# Shaping a minibinder against Stage V sporulation protein S

An arginine on a loop marks this site on bacterial Stage V sporulation protein S. Just after it comes a helix rich in alanine and glycine, whose small residues let a partner approach closely.

Target sequence: MELIKVSGNSRTSAVAGAIAGVIREHGEASVQAIGAQAVNQAVKALALAQRYLKRDNLEIYMRAEFVDIEIEDKVRTAIRFLVDSRSVEGLADDEDAIA

Starting minibinder, 94 residues: SLAEEYLRAVIAKFPELIRLAREGREKNKEEIRKVIAEIVDLMRKKYEVALPNASEGEKRSKIINLFIELLGPYELDEEDAYFLFQKFYRKLRQ

Backbone model:
């Protein structure tokens, strides 16, 4: 599973592009954030990625978990989102239902 | 260091990648693929030197996060960012 690391100054569109690309090609992704700002960016990126993947009839869902990681001999607690996907018929048609 | 040389070469290719996407990602699709292939090759070389004992999965994660980091400052619109990352990740997995 690919690990996408999000920082508080990560650009939402870049992170969303990464999540969507990995999901489309691999079906699952892991997204990790440390601290409130990074978690906010990660959630925004996940929401934006769903918008892209809707066009491919893909719906993402995730669960969050705590993960302790070591940085420079100190333990930091991160939030890790375990992102999965499923195909949903008709999802792409919501705004572009053309007869 | 050699790893730093590879990183510098990667950074130097991003302006061309961004220009091609902004000018027309569909029109420039083949040129974009070629630039992405060069970027992936250079990133692989960087981490082969910097992290010779890391697993392929660890190197892939490092490469993905480097692409995100370098792409961010350009503030591409959402469609271009998605397009570029799709092409990048597909190449990386080959």
């Amino acid at each position: 599973m690919e690990l996408i690391k999000v920082s508080g100054n990560s650009r939402t569109s870049a992170v969303a592009g990464a999540i969507a690309g990995v999901i489309r090609e691999h079906g699952e992704a892991s997204v990790q954030a440390i601290g409130a700002q990074a978690v906010n960016q990660a959630v925004k990126a996940l929401a934006l990625a769903q918008r892209y993947l809707k066009r491919d009839n893909l719906e993402i869902y995730m669960r969050a978990e705590f993960v302790d990681i070591e940085i420079e001999d100190k333990v930091r607690t991160a939030i890790r989102f375990l992102v999965d996907s499923r195909s949903v018929e008709g999802l792409a048609d919501d705004e572009d239902a053309i007869a | 260091s050699l790893a730093e040389e590879y990183l510098r070469a990667v950074i130097a290719k991003f302006p061309e990648l961004i220009r091609l996407a902004r000018e027309g990602r569909e029109k420039n699709k083949e040129e974009i693929r070629k630039v992405i292939a060069e970027i992936v090759d250079l990133m692989r070389k960087k981490y082969e030197v910097a992290l010779p004992n890391a697993s392929e999965g660890e190197k892939r994660s490092k490469i993905i996060n480097l692409f995100i980091e370098l792409l961010g400052p350009y503030e591409l619109d959402e469609e271009d960012a998605y397009f570029l990352f799709q092409k990048f990740y597909r190449k990386l997995r080959q």

All structures and outcomes here are computed, so treat them as plausible predictions that no experiment has checked. The binder meets the target through helices 3 and 4 and the loop between them. Each design makes swaps in the best binder so far, called the reference, and is compared with it.

## 1. S61T, E75D and A81Y

This design ranks far higher than the start and becomes the reference. On helix 4, A81 only grazes target S13, whereas tyrosine rests against both S13 and A14, plausibly filling empty space. T61 on helix 3 settles against target L3, and D75 in the loop keeps the salt bridge to target R11. No single swap can claim the gain.

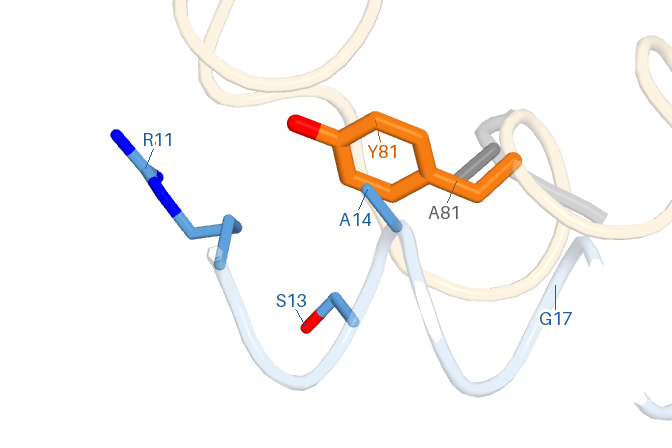
A81Y, with the old side chain gray, the new one orange, and target R11, S13, A14 and G17 blue. These views use one predicted model apiece and draw its polar contacts as dashes; the description keeps to bonds found in a majority of the models.

## 2. K62A and Y81Q

The pair ranks far lower. Position 62 on helix 3 has no lasting target contact either way. Q81 hydrogen-bonds to target S13 and the A14 backbone but loses the packing against A14, suggesting that polar bonds cannot replace the ring.

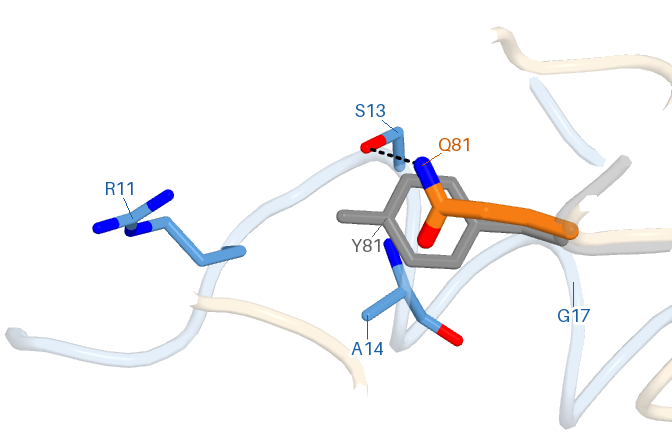
Y81Q beside target S13 and A14.

## 3. Y81Q and Q86G

The result is a large predicted loss. Q81 makes the same trade as before, while glycine removes Q86's contacts with target R24 and E25. Its flexibility may also loosen helix 4.

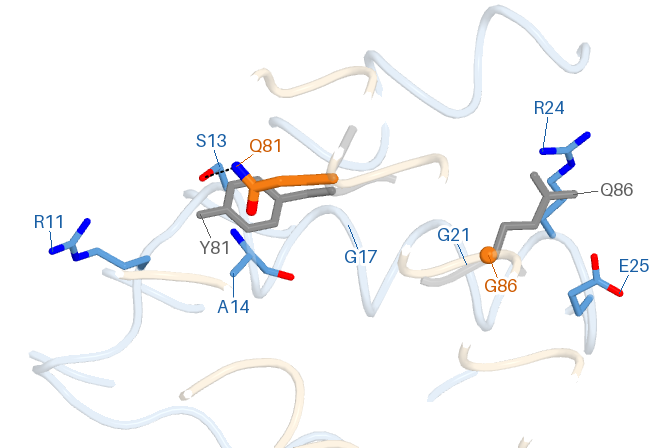
Y81Q and Q86G with target S13, A14, R24 and E25.

## 4. P73Q and E78P

This design ranks better, and both swaps carry forward. Position 73 still only brushes target R11. P78 gives up target L48 but stays against Y52 and adds a backbone hydrogen bond to it. Proline often suits the start of a helix and may steady helix 4. Elsewhere, binder I68 gains contact with target I4 and V15, and the backbone of binder Y74 bonds to target R11.

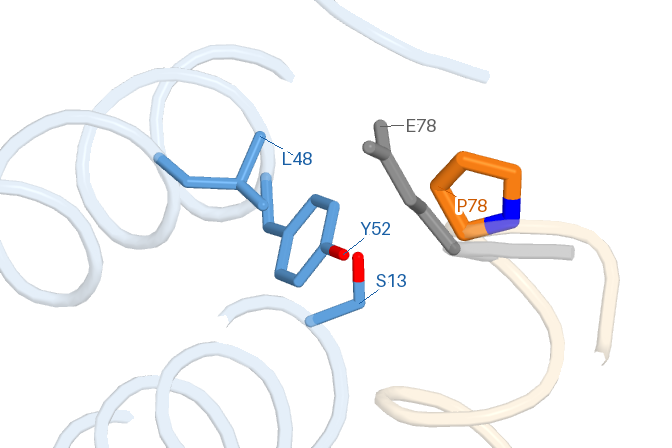
E78P near target L48 and Y52.

## 5. I64T and Y81F

Together these rank worse. Position 64 on helix 3 still touches target E2, and F81 covers target R11, S13 and A14 as tyrosine now does. Binder P78 loses its hydrogen bond to target Y52, but other bonds form, so the contacts offer no clear explanation.

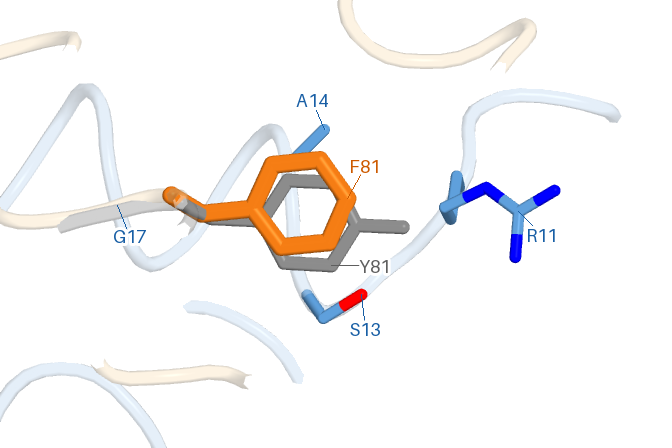
Y81F beside target R11, S13 and A14.

## 6. E79F and Q86K

The design ranks far lower, with no reliable placement on the target. E79 on helix 4 has no stable contact to lose, whereas Q86 hydrogen-bonds to target E25. Lysine might seem suited to that glutamate, and the cause of the loss remains unclear.

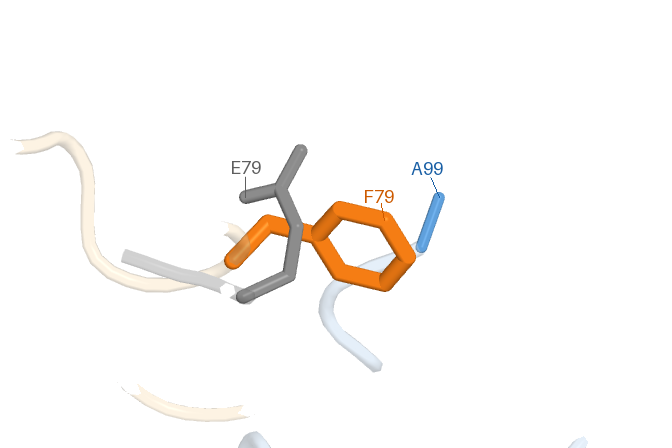
E79F with target A99.

## 7. Y74D, Y81G and R93Y

A large predicted loss follows, and the binder's position becomes uncertain. In the reference, Y74 bonds through its backbone to target R11, and R93 on helix 4 bonds to the backbone of target E25. Either may be disturbed, while G81 removes the ring covering target S13 and A14.

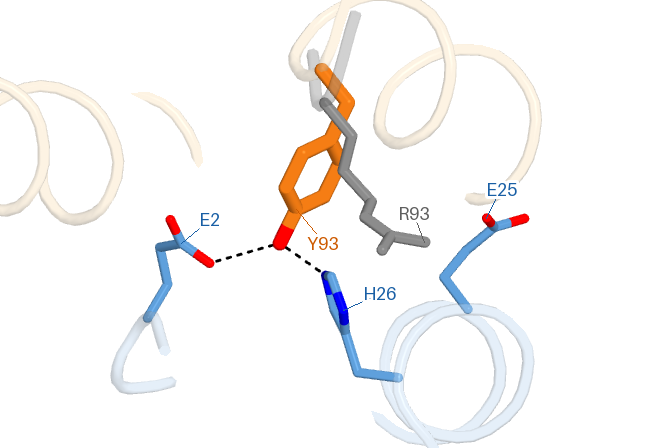
R93Y with target E2, E25 and H26.

## 8. I68W and Y89K

These swaps rank far worse and yield no trustworthy complex. I68 fits against target I4, V15 and A18, where tryptophan may be too bulky. Y89 on helix 4 spans target E2, V22, E25 and H26, a surface that slender lysine probably cannot cover.

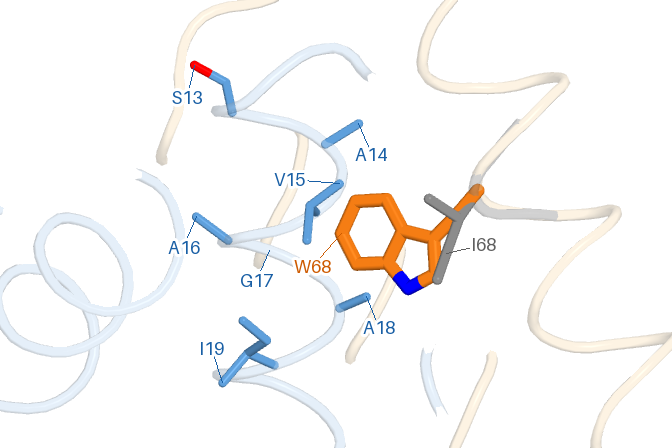
I68W, laid onto the reference pose, near target V15 and A18.

## 9. Y81K and R93M

This combination ranks far lower. K81 hydrogen-bonds to target S13 but no longer lies against R11 or A14, and binder Y74 and D75 lose their bonds to target R11. The ring may therefore help position that arginine. M93 also drops the bond to target E25.

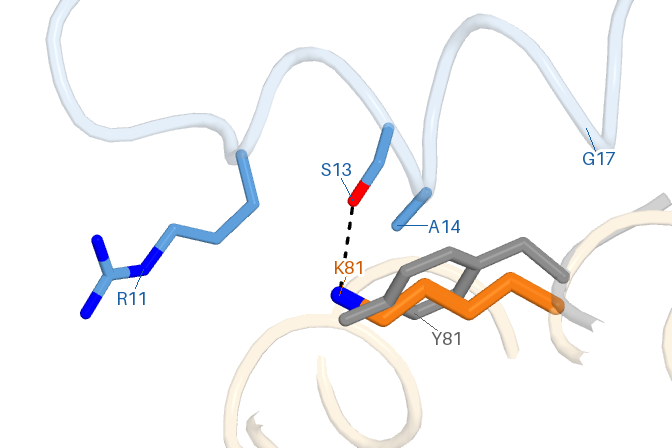
Y81K beside target R11, S13 and A14.

## 10. Y82L and Y89K

The predicted loss is large, with no dependable pose. Y82 on helix 4 contacts target A20, G21, R24 and Y52 and hydrogen-bonds to D56, which leucine's side chain cannot do. Y89K also appears in design 8, making it a suspect, though it is never tested alone.

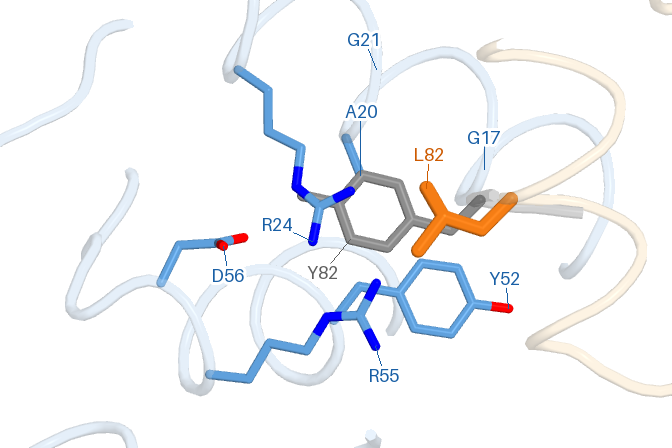
Y82L with target R24, Y52 and D56.

## 11. N65I and Y81I

This design ranks far worse and cannot be placed with confidence. N65 on helix 3 hydrogen-bonds to the backbone of target L3 and K5. Isoleucine has no polar group for that job, and at position 81 it lacks tyrosine's flat face.

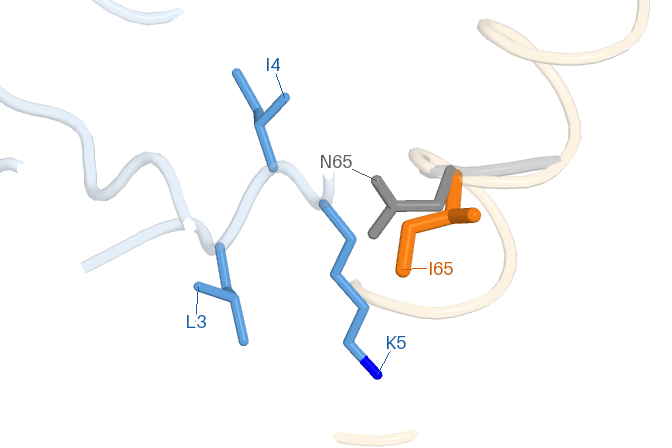
N65I, laid onto the reference pose, beside target L3, I4 and K5.

## 12. Y81Q, F85R and Q86F

The trio ranks far lower, leaving the pose unresolved. F85 lies over target G17, A18, G21 and V22, a nonpolar patch where arginine's charge would probably be costly to bury. The other swaps remove the ring at 81 and the amide that bonds to target E25.

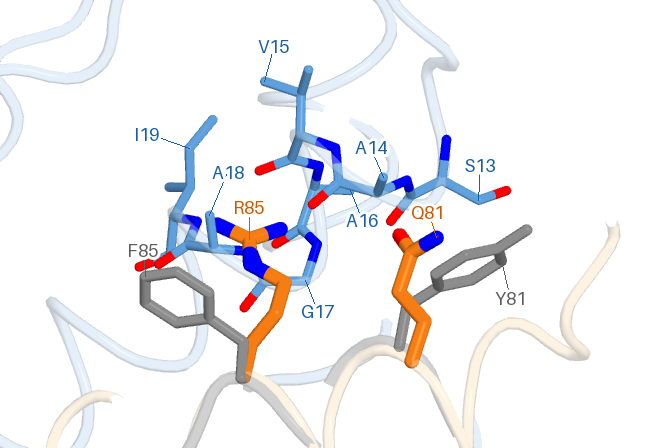
F85R and Y81Q, laid onto the reference pose, near target A14, G17 and A18.

## 13. G72W, Y89Q and R90Y

These bring a large predicted loss and no convincing complex. G72 on helix 3 bonds through its backbone to target R11 and may have little room for tryptophan. Q89 sacrifices the broad ring, and Y90 lacks the charge for R90's salt bridge to target E25.

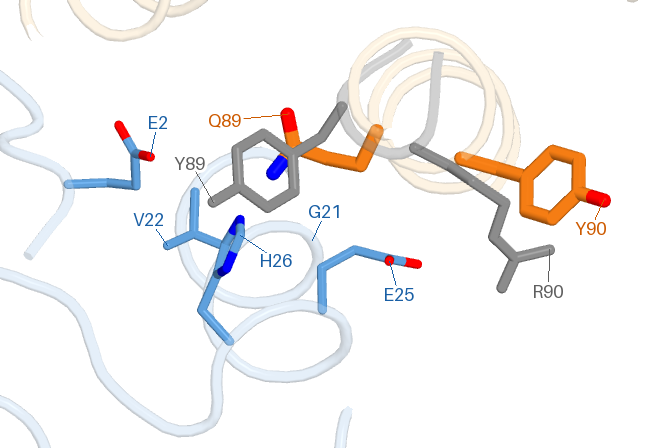
Y89Q and R90Y with target E2, V22, E25 and H26.

## 14. Y82N and R93T

This design ranks higher and becomes the reference. N82 gives up tyrosine's contacts with target A20, G21 and D56, keeps Y52, and hydrogen-bonds to R24 and the A99 backbone. Binder P78 and E79 now touch target I98, so the smaller residue may make room for the target's tail. T93 only skims target E25 and H26, and its share of the gain is unknown.

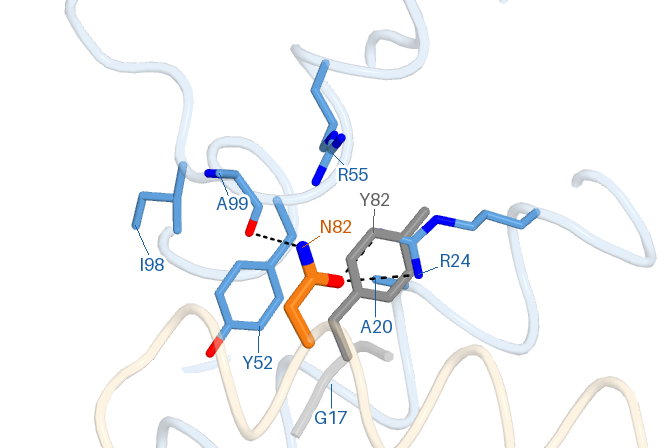
Y82N among target R24, Y52, I98 and A99.

## 15. N65E, D75G and N82Y

Against the new reference, this ranks far worse, with no reliable pose. Glutamate at 65 cannot donate a hydrogen bond to the target backbone as asparagine can. G75 removes the salt bridge to target R11, and Y82 replaces the residue that bonds to target R24 and A99.

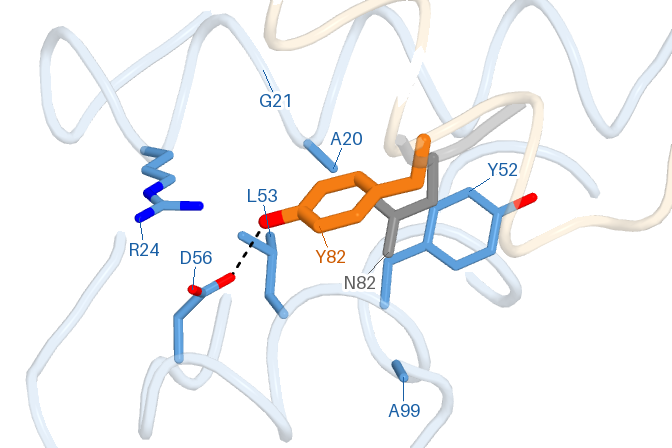
N82Y with target R24, Y52, D56 and A99.

## 16. I68L, Q73V and Y89H

The outcome is a large predicted loss. L68 keeps target V15 and A18 and adds A14, while V73 gains a backbone bond to target R11. H89 is the likelier cause: it bonds to the target's A18 backbone and retains G21 and V22, but no longer reaches E2, E25 or H26.

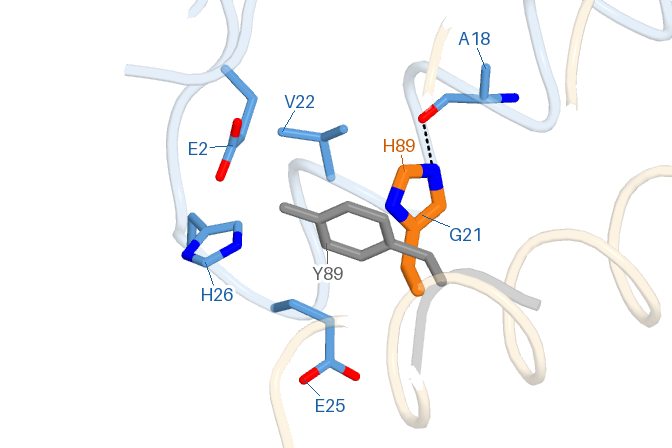
Y89H with target E2, A18, V22, E25 and H26.

## 17. N82Y and F85V

The pair ranks far lower. Y82 recovers target A20, G21 and D56 but loses Y52 and A99, and the smaller V85 keeps target G17 and A18 while missing A14. Binder T61, Y74 and P78 also lose hydrogen bonds, suggesting a wider shift in fit.

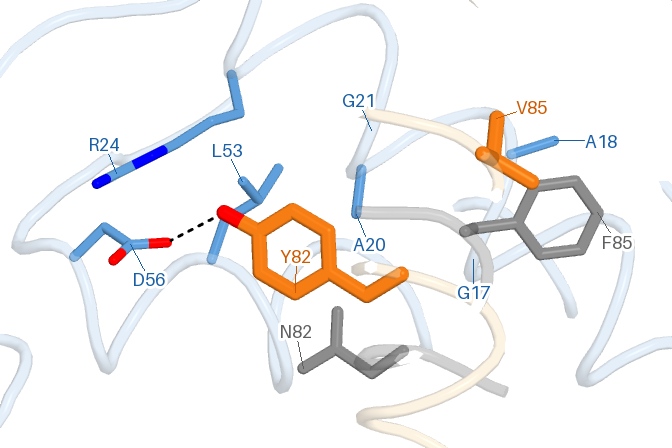
N82Y and F85V with target G17, A18, R24 and D56.

## What this target wants

Design 14 is the best overall and ranks far above the start. It carries S61T, P73Q, E75D, E78P, A81Y, Y82N and R93T.

Final sequence: SLAEEYLRAVIAKFPELIRLAREGREKNKEEIRKVIAEIVDLMRKKYEVALPNASEGEKRTKIINLFIELLGQYDLDPEDYNFLFQKFYRKLTQ

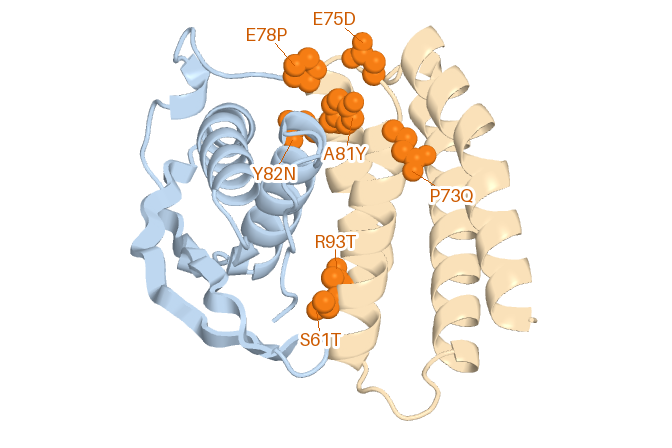
The final complex, with the target pale blue, the binder pale orange and side chains that differ from the start as orange spheres.

The predictions favor aromatic rings along binder helix 4: Y81 over target R11, S13 and A14, F85 over target G17 and A18, and Y89 reaching target E2, V22, E25 and H26. On helix 3, they favor a medium-sized hydrophobic residue at 68, with T61 and N65 bonding to the target backbone.

Around this core, the preferred binder holds target R11 with an acid at 75 and backbone bonds from 72 and 74. It sets P78 against target Y52, uses a compact amide at 82 for target R24 and A99, and pairs R90 with target E25.

The predictions argue against shrinking the three rings or replacing them with charges, crowding positions 68 and 72, and removing the amide at 65 or 86. Because every design combines swaps, each of these preferences remains an inference.